Client: The target is NrdH-redoxin from the TACK group.

Target sequence: MERIKRKLRVYTTPKCIRCRQLKRWLKIKGFEFEELDLSNTEVQADLVMKDVYSTSSPILEVGKRFIMANEIFEGERLNEKVLQEALEASSR

Starting minibinder: QEAEYDWLYSSKFTRAFREFIRRNASEIRSLRREFRGGSDPTVRRRVKRKLQRLIEAFIRLMAATDAEDAARFASLRFDVD

Predicted structure:
């Protein structure tokens, strides 16, 4: 397990199955992350300040990169290739 | 309804949100510039709070325009306290 230089952030909503899948995958892979609630308008304001205008959960923040739900998932399954590439790039 | 599908945070809501951002682009750009340019945490929090209130106004507007959407918006948390 390789430690991440920057903290990961996962933006979720209540009762989000996709968010649970992503969090579980990250935990199994040994990544630490902060979870933020997209239903909280302060969190939405933080994202807008970073030029992120999506409200679809989950969103994964890795360093300065934001990976949106339609990239994280291919249909109903995690796109592990996209996730691995993003996480490996951040860990350099 | 299933435990999670993000109809509220779906493409429809995201499109409406992006349109709201576009319509308020000048004010949002000004707030973002002020946020990024300020080193004082109190000023940065106040500026972020202004943007947060703008987003809350949008959510209330969306809730008022469609009964089905209003029911879905009722599950949103408004952290204004």

All structures and effects here are computed, not measured by experiment. What is the expected binding outcome of T to Y at position 14?

Consultant: Probably diminished binding. The binder's T14, in helix 1, hydrogen-bonds to T55 and S56 in a target loop. Tyrosine gives up those bonds and rests against the target's S54, which suggests that a bulky ring is a poor substitute for a well-placed polar group.

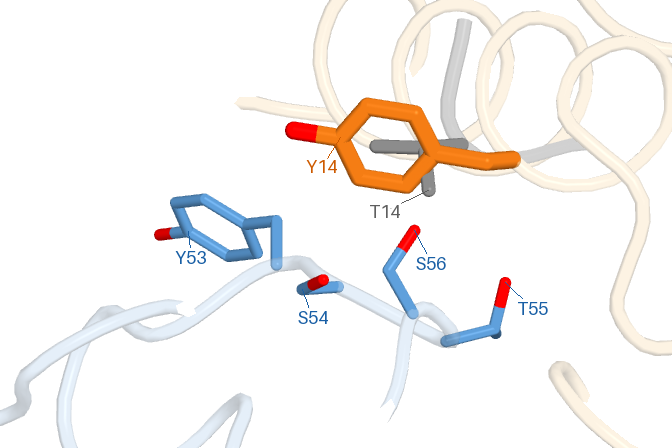
T to Y at position 14 near target Y53, S54, T55 and S56, with the old side chain gray, the new one orange and target residues blue. These views use one predicted model apiece and draw its polar contacts as dashes; the text follows the consensus of the predictions, so the two can differ.

Client: Does F to Y at position 35 help or hurt?

Consultant: It helps, according to the prediction, and this design becomes the running best. Both rings pack from helix 1 against the target's M49, a common pairing for methionine. The added hydroxyl finds no new partner, so the contacts leave the gain unexplained.

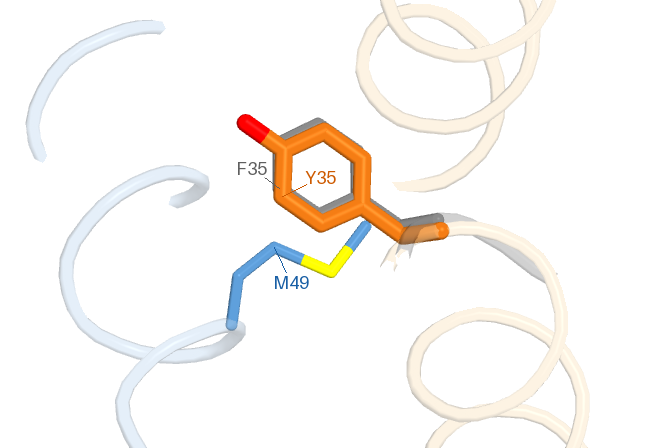
F to Y at position 35, beside target M49.

Client: Does the variant with I to D at position 59 weaken or strengthen the association?

Consultant: It is predicted to weaken it greatly. Either side chain, in helix 2, only grazes the target's T41 and Q44, though the binder's R32 also loses its bond to the backbone of target V48. Aspartate may be costly because it brings a charge to the interface edge without a partner.

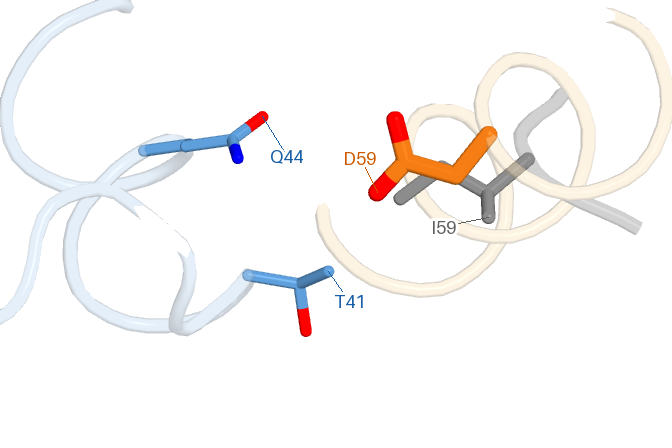
I to D at position 59, near target T41 and Q44.

Client: Tell me plainly whether E to L at position 2, T to E at position 14 and F to Y at position 17 together help or harm binding.

Consultant: They help in the model, and all three enter the running best. Where the binder's T14 bonds to target T55, E14 reaches both S54 and T55, including the T55 backbone. The binder's Y17 keeps the ring's packing on target Y53 and T55, trades V48 for Q44 and S54, and hydrogen-bonds to Q44. Position 2 has no steady contact either way. The added polar bonds plausibly help, but the pose also shifts, and no single substitution can take the credit.

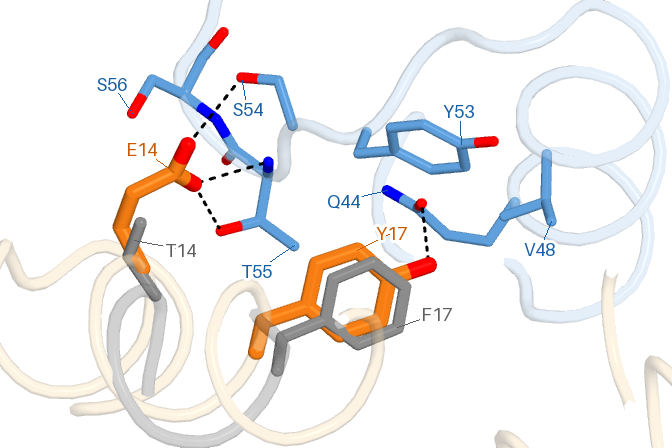
F to Y at position 17 and T to E at position 14, with target Q44, V48 and Y53 to S56.

Client: Comment on whether R to H at position 32, R to W at position 36 and Q to T at position 52 favour or disfavour binding.

Consultant: The set is predicted to disfavour it. The binder's R32 forms a salt bridge with target D51 and hydrogen-bonds to Y53 and the V48 backbone. Histidine replaces these with hydrogen bonds to D51 and the M49 backbone. The binder's W36 keeps the bond to that same backbone, while its shorter T52 loses the one to target T41. Weaker polar pairing may be responsible, though the substitutions cannot be separated.

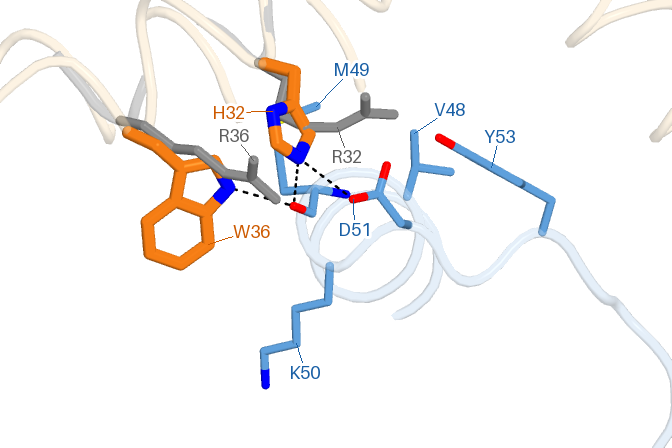
R to H at position 32 and R to W at position 36, with target V48 to D51 and Y53.

Client: What is the expected outcome of A to G at position 3, I to V at position 21 and Y to E at position 35?

Consultant: Probably much diminished binding. On the binder, G3 loses a faint contact with target S39, V21 still meets target Y53, and E35 puts a charge in place of the ring against target M49. The binder's R32 and R36 also lose their bonds to the target backbone. Losing the ring is one plausible cause, but glycine can also destabilize helix 1.

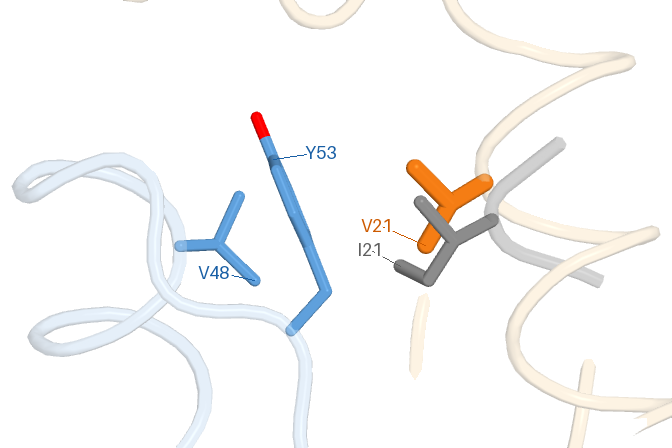
I to V at position 21, near target V48 and Y53.

Client: Does E to D at position 56 help or hurt?

Consultant: The prediction is that it hurts. The binder's E56, in helix 2, packs on target T41 and hydrogen-bonds to it. Aspartate keeps the charge and the packing but loses the bond, apparently because it is one carbon too short.

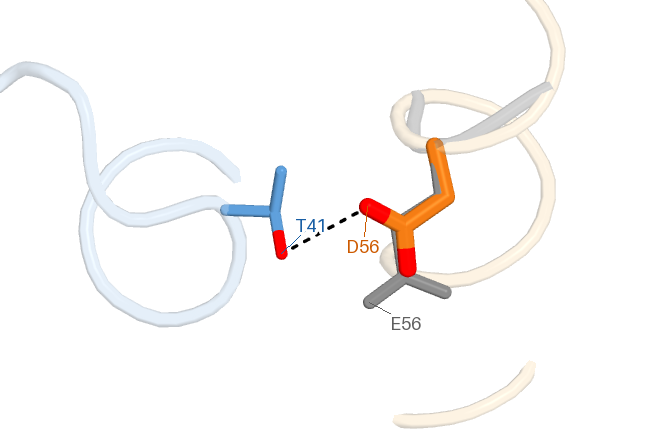
E to D at position 56, beside target T41.

Client: Does R to E at position 32 weaken or strengthen the association?

Consultant: It weakens the modelled association. Glutamate still lies against target M49, but arginine's hydrogen bonds are gone, and the salt bridge to target D51 gives way to negative charges side by side. That suggests this spot prefers a positive partner.

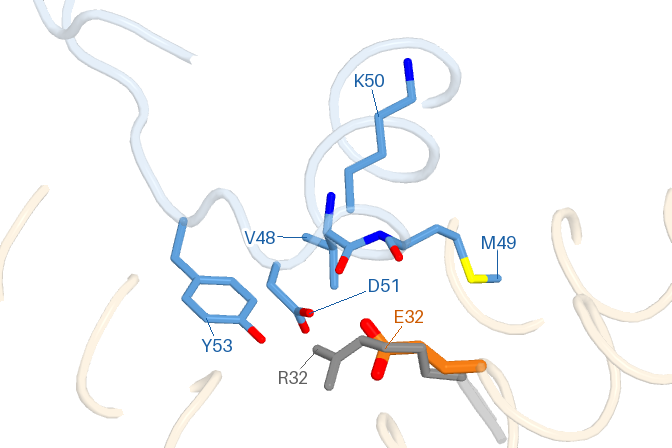
R to E at position 32, with target V48 to D51 and Y53.

Client: Tell me plainly whether Q to N at position 1 helps or harms.

Consultant: Neither, really, in the prediction. Neither amide makes steady contact with the target from this end of the chain, and the running best keeps Q1.

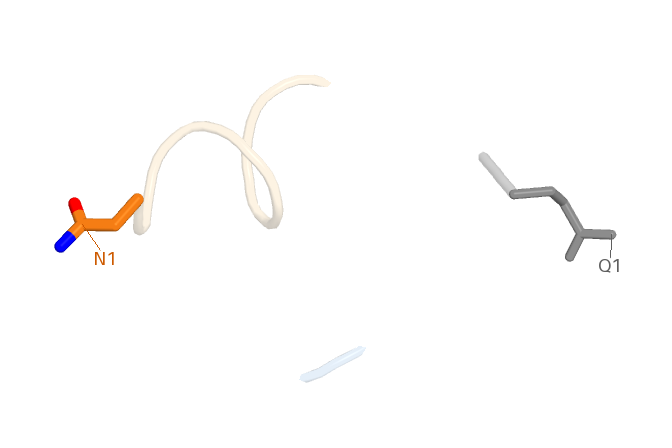
Q to N at position 1, with the old binder laid onto the new pose and no target residue close enough to draw.

Client: Comment on whether V to N at position 47, L to V at position 51 and I to D at position 55 favour or disfavour binding.

Consultant: They are predicted to disfavour it strongly, and the binder finds no reliable placement. In the running best, helix 2 lays L51 on target A45, V48 and M49, and I55 on target T41, Q44 and A45, while V47 just brushes target M49. Making this greasy face smaller and more polar probably spoils the fit, but the new contacts cannot be read.

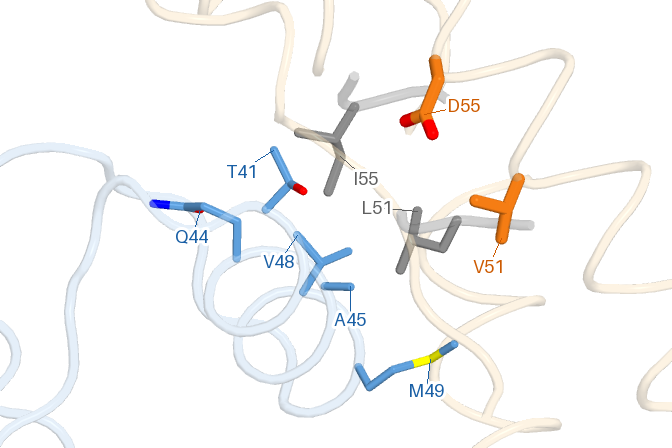
I to D at position 55 and L to V at position 51, laid onto the earlier pose, with target T41, Q44, A45, V48 and M49.

Client: What is the expected outcome of L to V at position 51 alone?

Consultant: Probably unchanged binding, so L51 stays. Valine covers the same target A45, V48 and M49, so a smaller hydrophobic side chain seems sufficient. That points to position 47, position 55 or the combination as the trouble in the previous design.

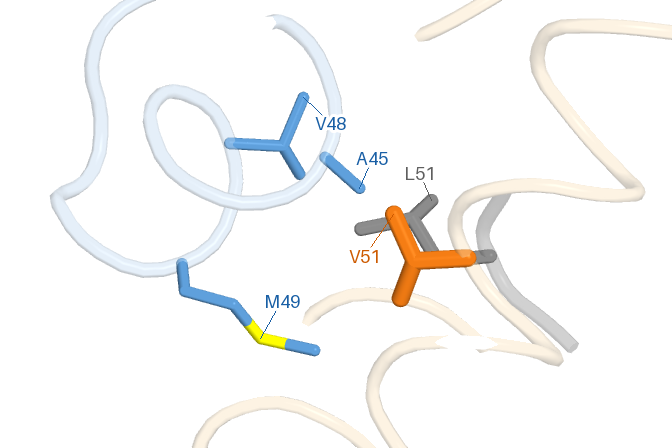
L to V at position 51, against target A45, V48 and M49.

Client: Does L to P at position 51 help or hurt?

Consultant: It hurts badly in the model. Proline keeps contact with target M49 but loses A45 and V48. It also lacks the backbone NH a helix needs, so it may distort helix 2 in a way that valine does not.

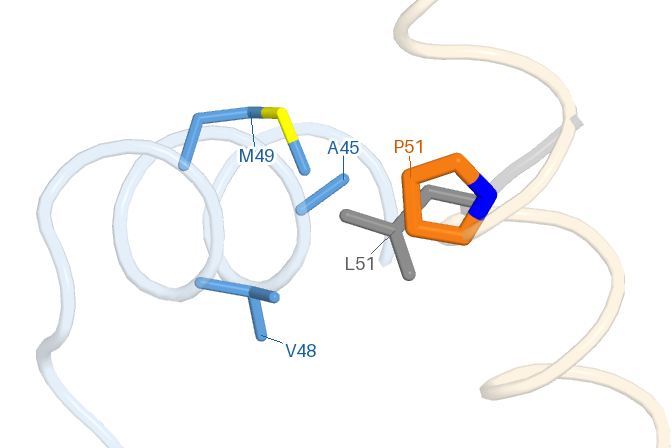
L to P at position 51, near target A45, V48 and M49.

Client: Does the variant with R to F at position 18, K to H at position 48 and I to Y at position 55 weaken or strengthen the association?

Consultant: It is expected to weaken it severely, leaving no dependable pose. In the running best, R18 lightly touches target Y53, K48 forms salt bridges with target E42 and D46, and I55 sits against the target helix. Mostly neutral histidine would pair poorly with those acids, and tyrosine might crowd position 55, but neither explanation is tested alone.

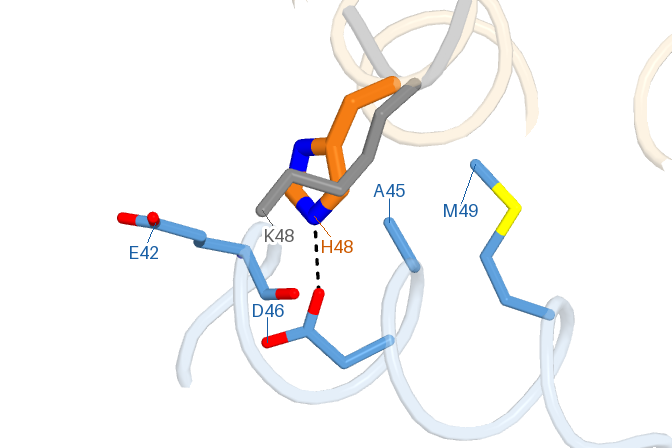
K to H at position 48, with target E42, A45, D46 and M49.

Client: Tell me plainly whether I to Y at position 59 helps or harms.

Consultant: It helps predicted binding and joins the running best. Isoleucine scarcely reaches target T41, whereas tyrosine packs on T41 and S39 and hydrogen-bonds to the S39 backbone. The binder's R18 also gains a bond to the backbone of target Y53. A long, neutral side chain seems to span a gap that isoleucine and aspartate leave open.

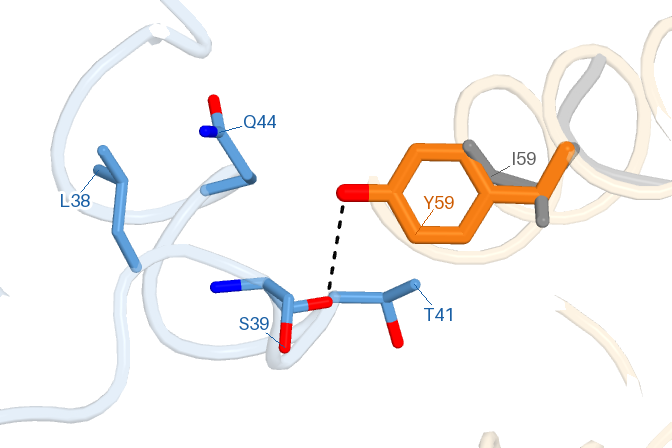
I to Y at position 59, with target L38, S39, T41 and Q44.

Client: Comment on whether Y to K at position 35 favours or disfavours binding.

Consultant: It strongly disfavours computed binding. Lysine still touches target M49, but the binder's R32 loses its hydrogen bonds to target V48 and Y53, and its R36 loses the one to M49. Together with the earlier glutamate design, this suggests that M49 is better covered by a ring than by either charge.

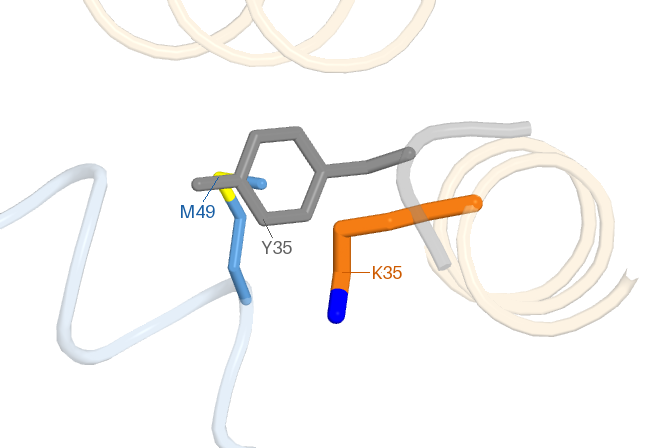
Y to K at position 35, beside target M49.

Client: What is the expected outcome of Q to N at position 1 on the current running best?

Consultant: Probably unchanged binding. The position still has no lasting contact with the target, and Q1 stays.

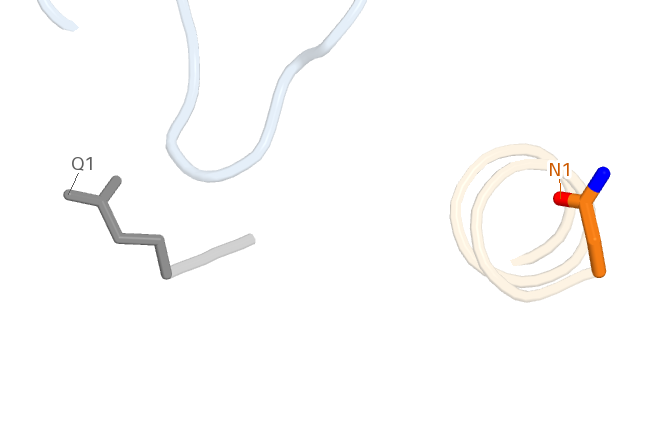
Q to N at position 1, with the old binder overlaid on the new pose and no target residue near enough to show.

Client: Do A to L at position 3, F to Q at position 13 and K to A at position 48 help or hurt?

Consultant: They are predicted to hurt a great deal, and the pose shifts. On the binder, L3 loses alanine's contact with target K15, Q13 meets target T55 without a ring, and A48 gives up the salt bridges to target E42 and D46. Losing that charge pairing is a reasonable suspect, though the other substitutions may share the blame.

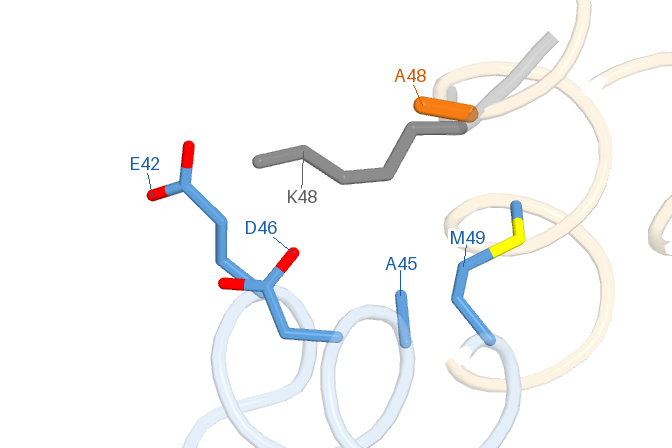
K to A at position 48, with target E42, A45, D46 and M49.

Client: Does G to T at position 37 weaken or strengthen the association?

Consultant: It does neither in the prediction, so G37 stays. Neither residue has steady contact with the target. The binder's R32 loses its bond to the backbone of target V48 at little apparent cost, so that loss alone probably does not explain the earlier setbacks.

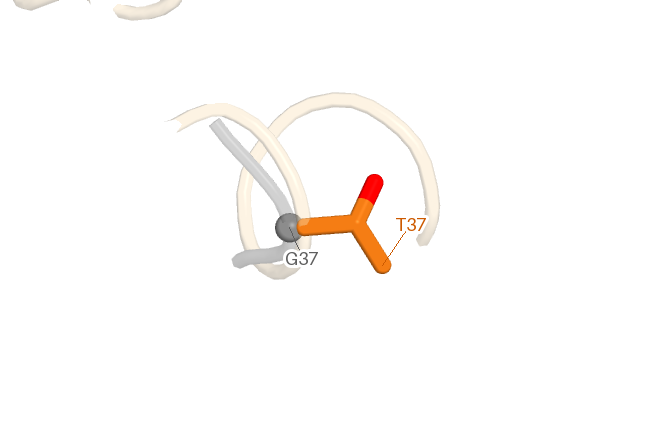
G to T at position 37, with no target residue close enough to draw.

Client: Which design is best overall?

Consultant: The one carrying E to L at position 2, T to E at position 14, F to Y at positions 17 and 35, and I to Y at position 59. Its modelled interface is confident, and it is predicted to bind far better than the start.

Its sequence is: QLAEYDWLYSSKFERAYREFIRRNASEIRSLRREYRGGSDPTVRRRVKRKLQRLIEAFYRLMAATDAEDAARFASLRFDVD

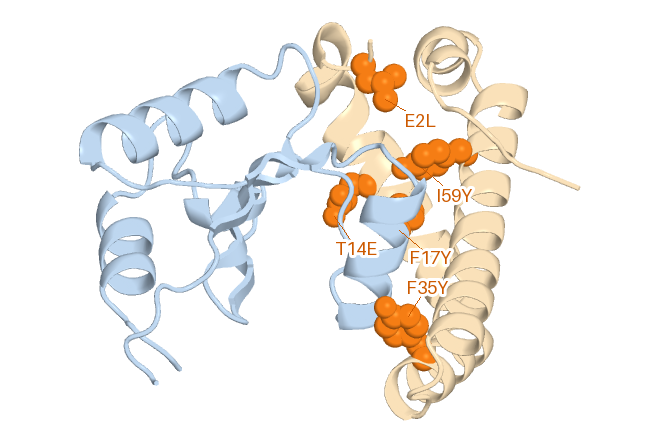
The whole final complex, with the target pale blue, the binder pale orange and side chains that differ from the start as orange spheres.

Client: What does this target want from a binder?

Consultant: The predictions favour hydrophobic cover for the target helix around A45, V48 and M49. The binder supplies it with leucine or valine at 51, isoleucine at 55 and an aromatic ring, preferably tyrosine, at 35. Around that patch they favour positive partners for the target's acids: arginine at 32 for D51 and, on less direct evidence, lysine at 48 for E42 and D46.

At the edges they favour side chains long enough to hydrogen-bond, with glutamate at 56 reaching target T41 and tyrosine at 59 reaching the S39 backbone. Glutamate at 14 and tyrosine at 17, supported only as part of a group, engage the target's Y53 to S56 loop and Q44.

The predictions argue against tyrosine at 14, an acid at 32, a charge at 35, proline at 51 and aspartate at 56 or 59. Changes at 55 appear risky, though they are only seen in combination.